How does a nanobody grip a surface where oily and polar groups are mixed together? This site on a lysozyme inhibitor LprI-like N-terminal domain-containing protein from Paracoccaceae combines methionines and isoleucines on helices with loops rich in carboxylates, hydroxyls and backbone amides. A binder has to cover the former while making up for the water it strips from the latter.

The target sequence, possibly one domain of the protein: MMRYPLLALLLLSAPLAAQEASVEPGAVEACFDATARGEGTPDCVGNAASACSSAQEQPDTTFAISQCMMAETNDWDSLLNREYQKTRDAFSDQPGLADALLTAQRAWIAFRDADCTLAYDRYGDGSMRVISAADCRMRHTAQRTFQLRDLQGF

The starting nanobody: EVQLLESGGGEVQPGGSLRLSCAASGFTVNEPITSWYRQAPGKQREWVSHILPGGGTSYAESVKGRFTISRDNAKNTLYLQMSSLRAEDTAVYYCARLRDKEGKDAKVWGQGTLVTVKP

The predicted pose of the binder on its target:
């Protein structure tokens, strides 16, 4: 039985710890819950990403900054899907509203993609393009999450 | 020509406060990523904080809750508000522009300003 080489190989096979950045669990939901209906998009959007990037080995790199923005965006996307479902449920007794909501959501997706492509293209081949696009997607996703919540009882 | 000029350094007691300023010329301070770094005697220069064009701020763990980065676009100036200063904060502080207005990695440094926290 090999005593030490297998343990070294297992350690080498676990570089998966560097695959993706993640934000502090619950930080995005805390931002969402602390913001009252009708207040718009709060200043806490982006805070989880900033905390994430500052904890990276090289915090001032494009990779650290953009990956952490994508990680916050993933958490906002989860909340967006939850709030979308709640808004559909709130509209279930009103003929045509759920279809109008779906149409609006598809238009929002198309707008977000176009707007964030613009944010990317502004910088040509500069590394800032990745950060600009990630920030754009993060802020669009957060803003839409709050808009969907407002429709539920606003 | 792009230039960065730091000021506001000096001697301070532990627990004291200082505000560092970085006057920028040759670019608009809110278009690139702008940053503070520091270099203690005999150490490598280390990242302290940065502010993104969109206003997002990040801080090294050693300064979180004590330092605040900000900018004044009208004065074209970057700031570092330092509070609760400790002996380990003694360093030459540099402001930097990490990217030009086209977003390319074209780092420019100021000359630095010395902060000394007396034991």
């Amino acid at each position: 039985m090999m005593r030490y080489p297998l343990l070294a190989l297992l350690l080498l096979s676990a570089p998966l710890a560097a695959q993706e950045a993640s934000v502090e669990p619950g930080a995005v939901e805390a931002c969402f819950d602390a913001t009252a209906r009708g207040e718009g998009t709060p200043d806490c959007v982006g805070n989880a990403a900033s905390a994430c990037s500052s904890a990276q080995e090289q915090p001032d790199t494009t990779f650290a900054i953009s990956q952490c923005m994508m990680a916050e965006t993933n958490d906002w996307d989860s909340l967006l899907n939850r709030e979308y479902q709640k808004t559909r449920d709130a509209f279930s007794d009103q003929p045509g509203l759920a279809d109008a909501l779906l149409t609006a959501q598809r238009a929002w997706i198309a707008f977000r993609d176009a707007d964030c492509t613009l944010a990317y293209d502004r910088y040509g081949d500069g590394s800032m393009r990745v950060i600009s696009a990630a920030d754009c997607r993060m802020r669009h996703t957060a803003q839409r999450t709050f808009q969907l919540r407002d429709l539920q009882g606003f | 020509e792009v230039q960065l000029l730091e000021s506001g350094g000096g001697e301070v007691q532990p627990g004291g406060s200082l505000r560092l300023s970085c006057a920028a010329s040759g670019f608009t301070v809110n278009e690139p990523i702008t940053s503070w770094y520091r270099q203690a005697p005999g150490k490598q220069r280390e990242w302290v904080s940065h502010i993104l064009p969109g206003g997002g701020t990040s801080y090294a763990e050693s300064v979180k809750g004590r330092f605040t980065i900000s900018r004044d676009n009208a004065k074209n100036t970057l700031y570092l508000q330092m509070s609760s200063l400790r002996a380990e904060d003694t360093a030459v502080y540099y402001c930097a522009r990490l990217r030009d207005k086209e977003g390319k990695d074209a780092k420019v440094w100021g000359q630095g300003t010395l902060v000394t926290v007396k034991p």

All structures and effects here are computed, so they are plausible predictions that no measurement has confirmed. Numbering runs sequentially along each chain and follows no antibody scheme.

At the start, the binder's Ile33 and Pro53 rest against target Met128, while its His50 and Leu52 cover target Ile65. Framework residues Tyr37 and Trp47 meet the target loop around Asp60. Every replacement is in the binder, and each mutant is built from and compared with the running best.

Q: What happens with Leu52→Val and Ser58→Glu together in CDR2?

A: The mutant is predicted to bind far more weakly, so the start remains the running best. Leu52 lay against target Ile65, and Ser58 hydrogen-bonded to target Ser53. The mutant cannot be placed reliably on the target, leaving no new contacts to interpret and no way to divide the blame.

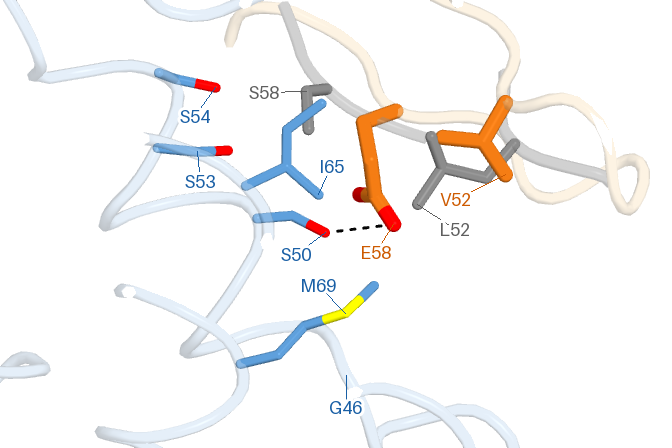
Leu52→Val and Ser58→Glu, with old side chains in gray, new ones in orange, and target residues including Ser53 and Ile65 in blue. The close-ups each come from a single predicted structure, whose polar contacts are dashed; the text goes by what most predictions agree on, which may be fewer bonds.

Q: What does Arg99→Glu do in CDR3?

A: The modelled interaction gets stronger, and Glu99 is carried forward. Either side chain only grazes target Ser127. Elsewhere, binder Ser35 and His50 gain hydrogen bonds to target Asp60, and Ile33 reaches target Ile131, although Ser58 loses its bond to target Ser53. The charge reversal may act indirectly, by changing how the binder sits.

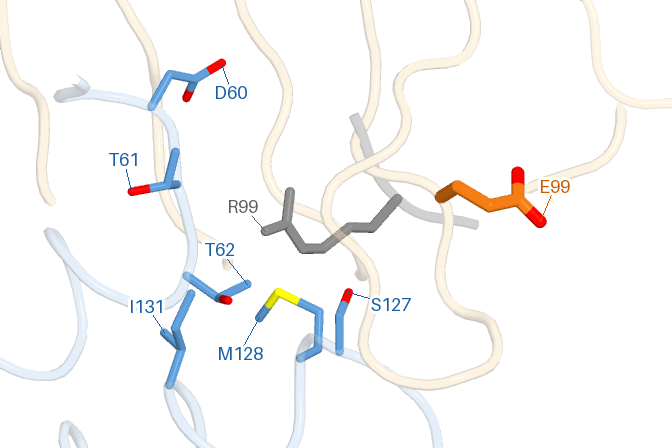
Arg99→Glu, shown with target Asp60, Ser127, Met128 and Ile131.

Q: How about Lys104→Ser, further along CDR3?

A: The predicted effect is positive, and Ser104 joins the running best. The lysine hardly met target Ser127, whereas the serine makes a backbone hydrogen bond to it. A smaller side chain plausibly lets the main chain come closer.

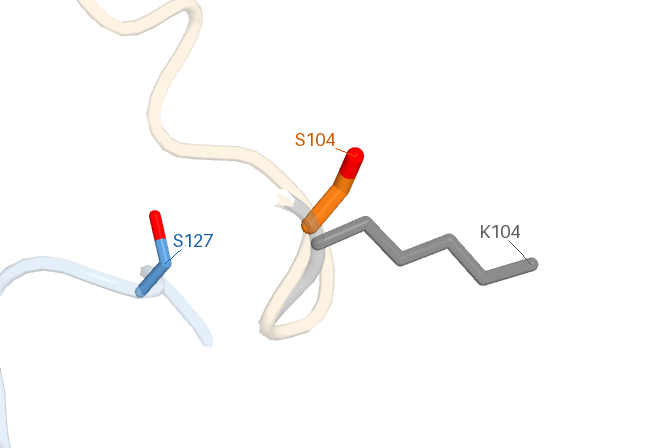
Lys104→Ser beside target Ser127.

Q: Does lengthening a CDR3 acid with Asp105→Glu matter?

A: The mutant is predicted to bind more weakly, so Asp105 stays. Both acids lie against target Thr61 and hydrogen-bond to the backbone and side chain of target Thr62. Binder Glu99 gains a backbone bond to target Ser127, but binder Asp100 comes off target Met128. Fitting the extra methylene may displace the rest of the loop.

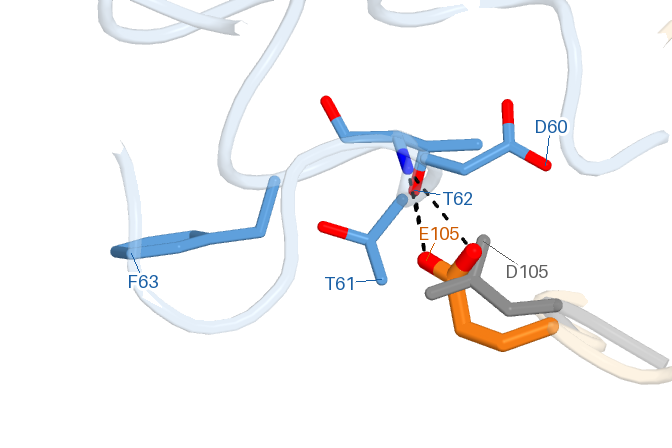
Asp105→Glu with the target stretch from Asp60 to Phe63.

Q: What comes of pairing Pro53→Val in CDR2 with Lys107→Arg in CDR3?

A: Predicted binding is about the same, and neither replacement is kept. Arginine reproduces the lysine's salt bridge to target Asp60 and its hydrogen bond to that residue's backbone. Valine only brushes target Tyr123 and Met128, where proline rested on the methionine, and binder Lys64 gains a bond to target Ser54. The changes could each be neutral or could cancel.

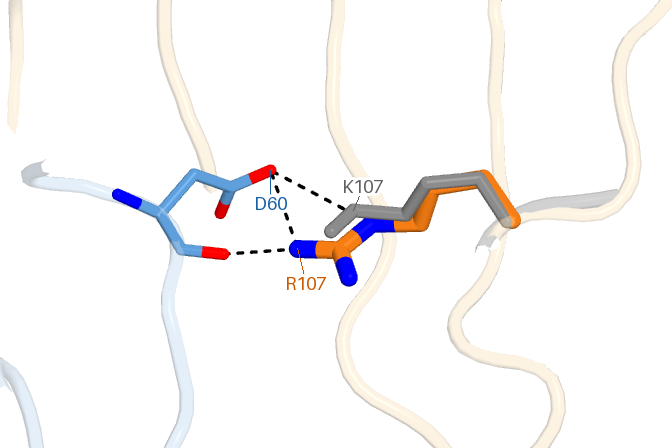
Lys107→Arg next to target Asp60.

Q: And Gly56→Arg in CDR2 with Leu98→Pro in CDR3?

A: The modelled interaction gets much weaker, and both are dropped. Gly56 scarcely touched target Ser50. Arginine reaches the target's Val45 backbone and Gly46, but brings its positive charge near target Arg139. Proline keeps the leucine's contact with target Met128, while binder Ile33 loses both Met128 and Ile131. Charge repulsion, a distorted CDR3 or both could be responsible.

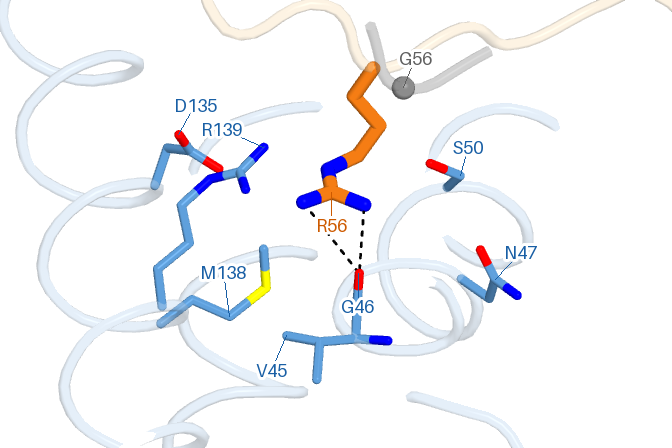
Gly56→Arg among target Val45, Gly46, Ser50 and Arg139.

Q: What if Lys107→Gln puts a neutral amide in CDR3?

A: The predicted effect is strongly negative, so Lys107 remains. Glutamine still hydrogen-bonds to target Asp60 but cannot form the salt bridge, and binder contacts with target Ser127, Met128 and Ile131 also fall away. Since the mutant carrying arginine here holds level, positive charge appears to be what counts.

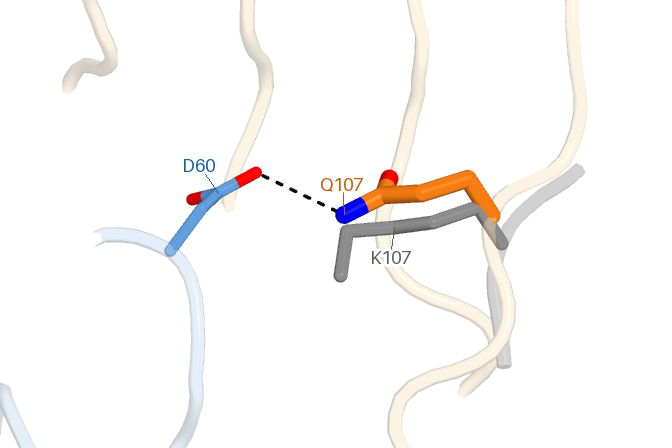
Lys107→Gln alongside target Asp60.

Q: How does the same amide fare in Asp105→Gln?

A: This mutant is predicted to bind far more weakly and is set aside. Glutamine preserves the aspartate's contacts with target Thr61 and Thr62, so these do not explain the drop. However, binder Leu98 loses target Met128, and binder Asp100 loses target Gly126 and the Met128 backbone. Glutamate costs less, suggesting that charge matters as well as length.

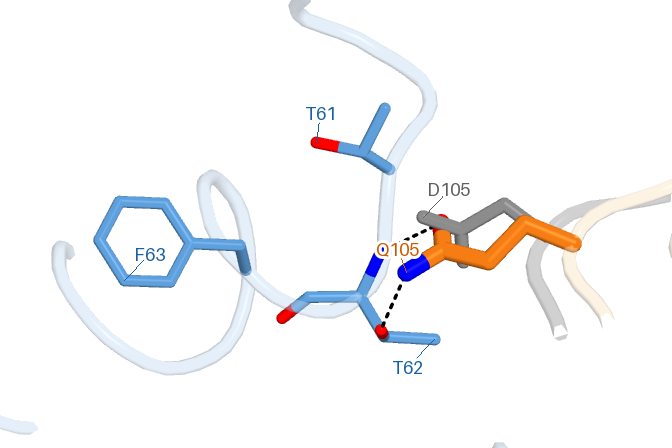
Asp105→Gln with target Thr61, Thr62 and Phe63.

Q: What does Pro32→Ile bring to CDR1?

A: The mutant is predicted to bind more tightly and becomes the running best. Proline had no steady partner, while isoleucine settles against target Met128, a natural match for a hydrophobic side chain. CDR3 adjusts too: Lys101 gains a main-chain bond with target Ser127, as Asp100 and Glu102 give up contacts with target Met128 and Asp125, respectively. The gain may come from the packing or from a freer backbone.

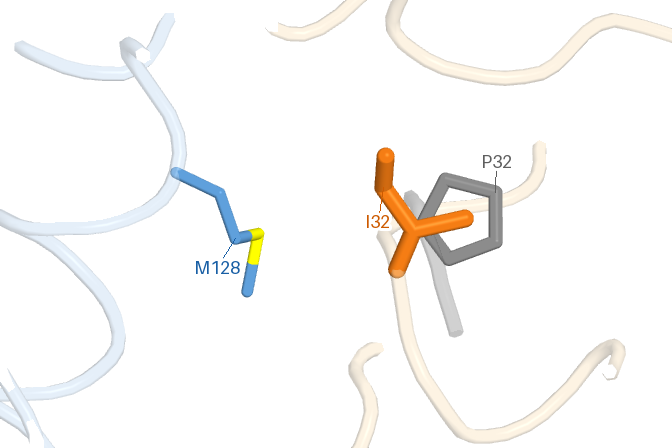
Pro32→Ile near target Met128.

Q: What follows when Asp105→Tyr introduces an aromatic ring?

A: The modelled interaction gets much weaker, and the running best is unchanged. Tyrosine lies against target Thr61 and Phe63 but forfeits the aspartate's hydrogen bonds to Thr62. Binder Leu98 and Asp100 lose their hold around target Met128. New contacts, including a salt bridge from binder Glu102 to target Arg129, apparently cannot compensate.

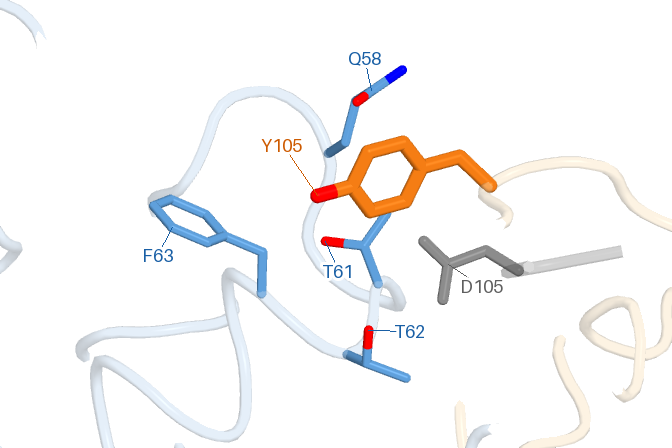
Asp105→Tyr amid target Gln58, Thr61, Thr62 and Phe63.

Q: Does shortening a CDR1 acid with Glu31→Asp make a difference?

A: The predicted effect is roughly neutral, and Glu31 is retained. Either residue bonds to target Tyr123 through its own backbone, which probably explains why length matters little. Binder Lys101 loses its main-chain bond with target Ser127 at no evident cost.

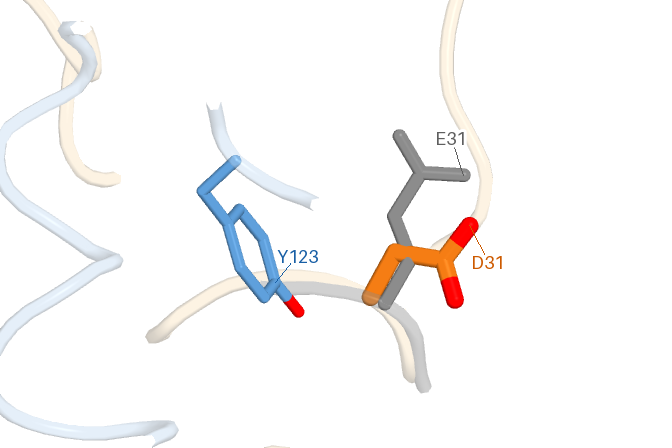
Glu31→Asp beside target Tyr123.

Q: What about Ser58→Tyr in CDR2?

A: The mutant is predicted to bind more weakly, so Ser58 stays. In the running best, serine hydrogen-bonds to target Ser53 and the Ser50 backbone. Tyrosine trades these bonds for packing against target Ser50 and Met69, while binder Ser35 and His50 lose their bonds to target Asp60. The bulky ring may nudge the neighboring surface out of position.

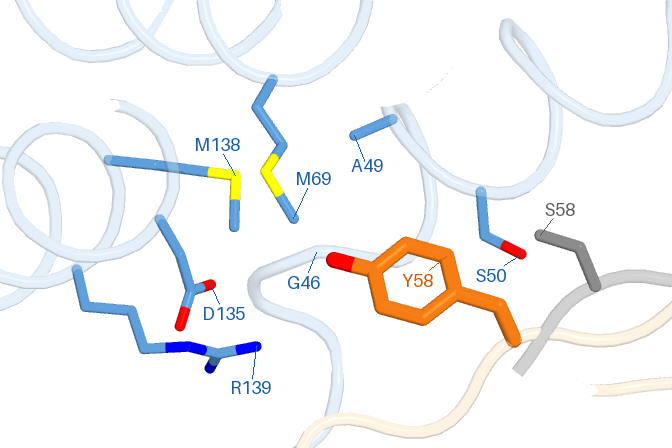
Ser58→Tyr with target residues including Ser50 and Met69.

Q: How do Gly56→Asn in CDR2 and Glu102→Pro in CDR3 behave together?

A: The modelled interaction gets stronger, and both are carried forward. Where glycine offered almost nothing, asparagine rests on target Gly46 and hydrogen-bonds to the target's Asn47, Arg139 and Val45 backbone. Proline keeps the glutamate's contact with target Asp125 while removing a negative charge from beside that acid. Both make chemical sense, but neither is tested alone.

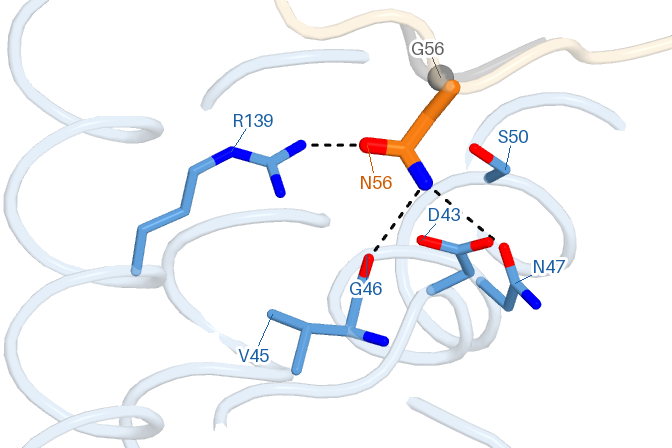
Gly56→Asn among target Val45, Gly46, Asn47 and Arg139.

Q: What is the effect of Leu98→Pro with Ser104→Ile, both in CDR3?

A: The predicted effect is strongly negative, and neither is kept. Leu98 spanned target Thr62 and Met128, whereas proline merely skims Ser127. Isoleucine loses the serine's backbone bond to target Ser127, and binder Asp100 detaches from the same stretch. Both mutants containing Pro98 fare badly, which casts suspicion on it without isolating it.

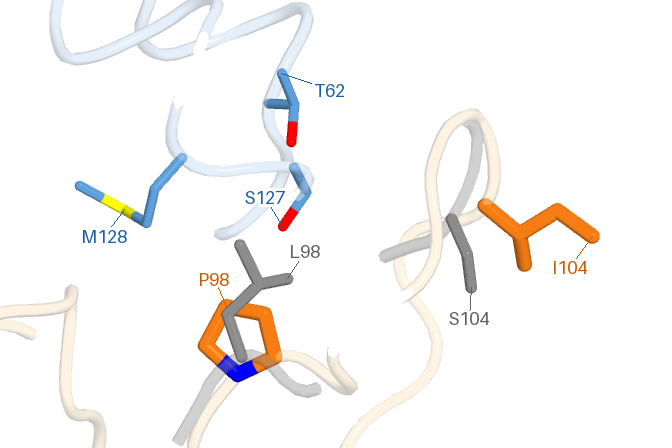
Leu98→Pro and Ser104→Ile with target Thr62, Ser127 and Met128.

Q: And the adjacent replacements Ser104→His and Asp105→Asn?

A: The mutant is predicted to bind more weakly, so the running best stands. Histidine keeps the backbone bond to target Ser127, and asparagine keeps the contacts with target Thr61 and Thr62. Binder Lys101 loses a backbone bond to Ser127, while some packing is gained elsewhere. The contacts offer no clear explanation, though a cost for losing the charge at 105 would fit the other variants there.

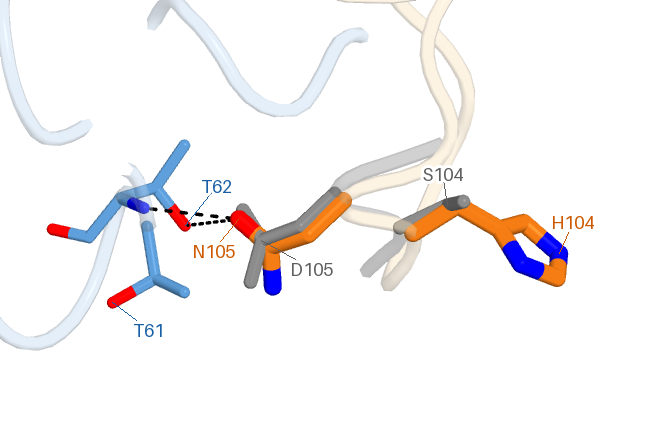
Ser104→His and Asp105→Asn with target Thr61 and Thr62.

The overall best design carries Pro32→Ile, Gly56→Asn, Arg99→Glu, Glu102→Pro and Lys104→Ser. It is predicted to bind far more tightly than the start, with a confidently modelled interface.

Its sequence: EVQLLESGGGEVQPGGSLRLSCAASGFTVNEIITSWYRQAPGKQREWVSHILPGGNTSYAESVKGRFTISRDNAKNTLYLQMSSLRAEDTAVYYCARLEDKPGSDAKVWGQGTLVTVKP

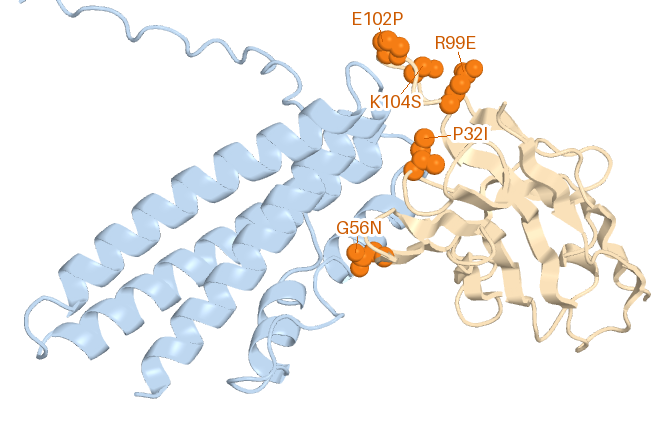
The whole final complex, with the target in pale blue, the binder in pale orange, and side chains that differ from the start as orange spheres.

The predictions favor a binder that surrounds target Asp60 with hydrogen bonds from Ser35, Tyr37 and His50, plus a positive charge at 107. They favor hydrophobic cover for the target's Met128, Ile131 and Ile65, supplied by Ile33, Leu52, Pro53 and Leu98. Isoleucine is also preferred to proline at binder position 32, although its Met128 contact does not persist in the final model.

On the polar side, the predictions favor short binder side chains: aspartate at 105 against target Thr62, and serines at 58 and 104. Binder Asp100 and Lys101 hold the target backbone around Ser127, and glutamate is preferred to arginine at 99. Asn56 and Pro102, favored as a pair, put neutral residues beside target Arg139 and Asp125.

The changes to avoid are neutralizing 107, replacing Asp105 and adding bulk at 58, and probably also proline at 98 or a positive charge at 56. At this site, trading hydrogen bonds for the packing of an aromatic ring is predicted to be a poor exchange.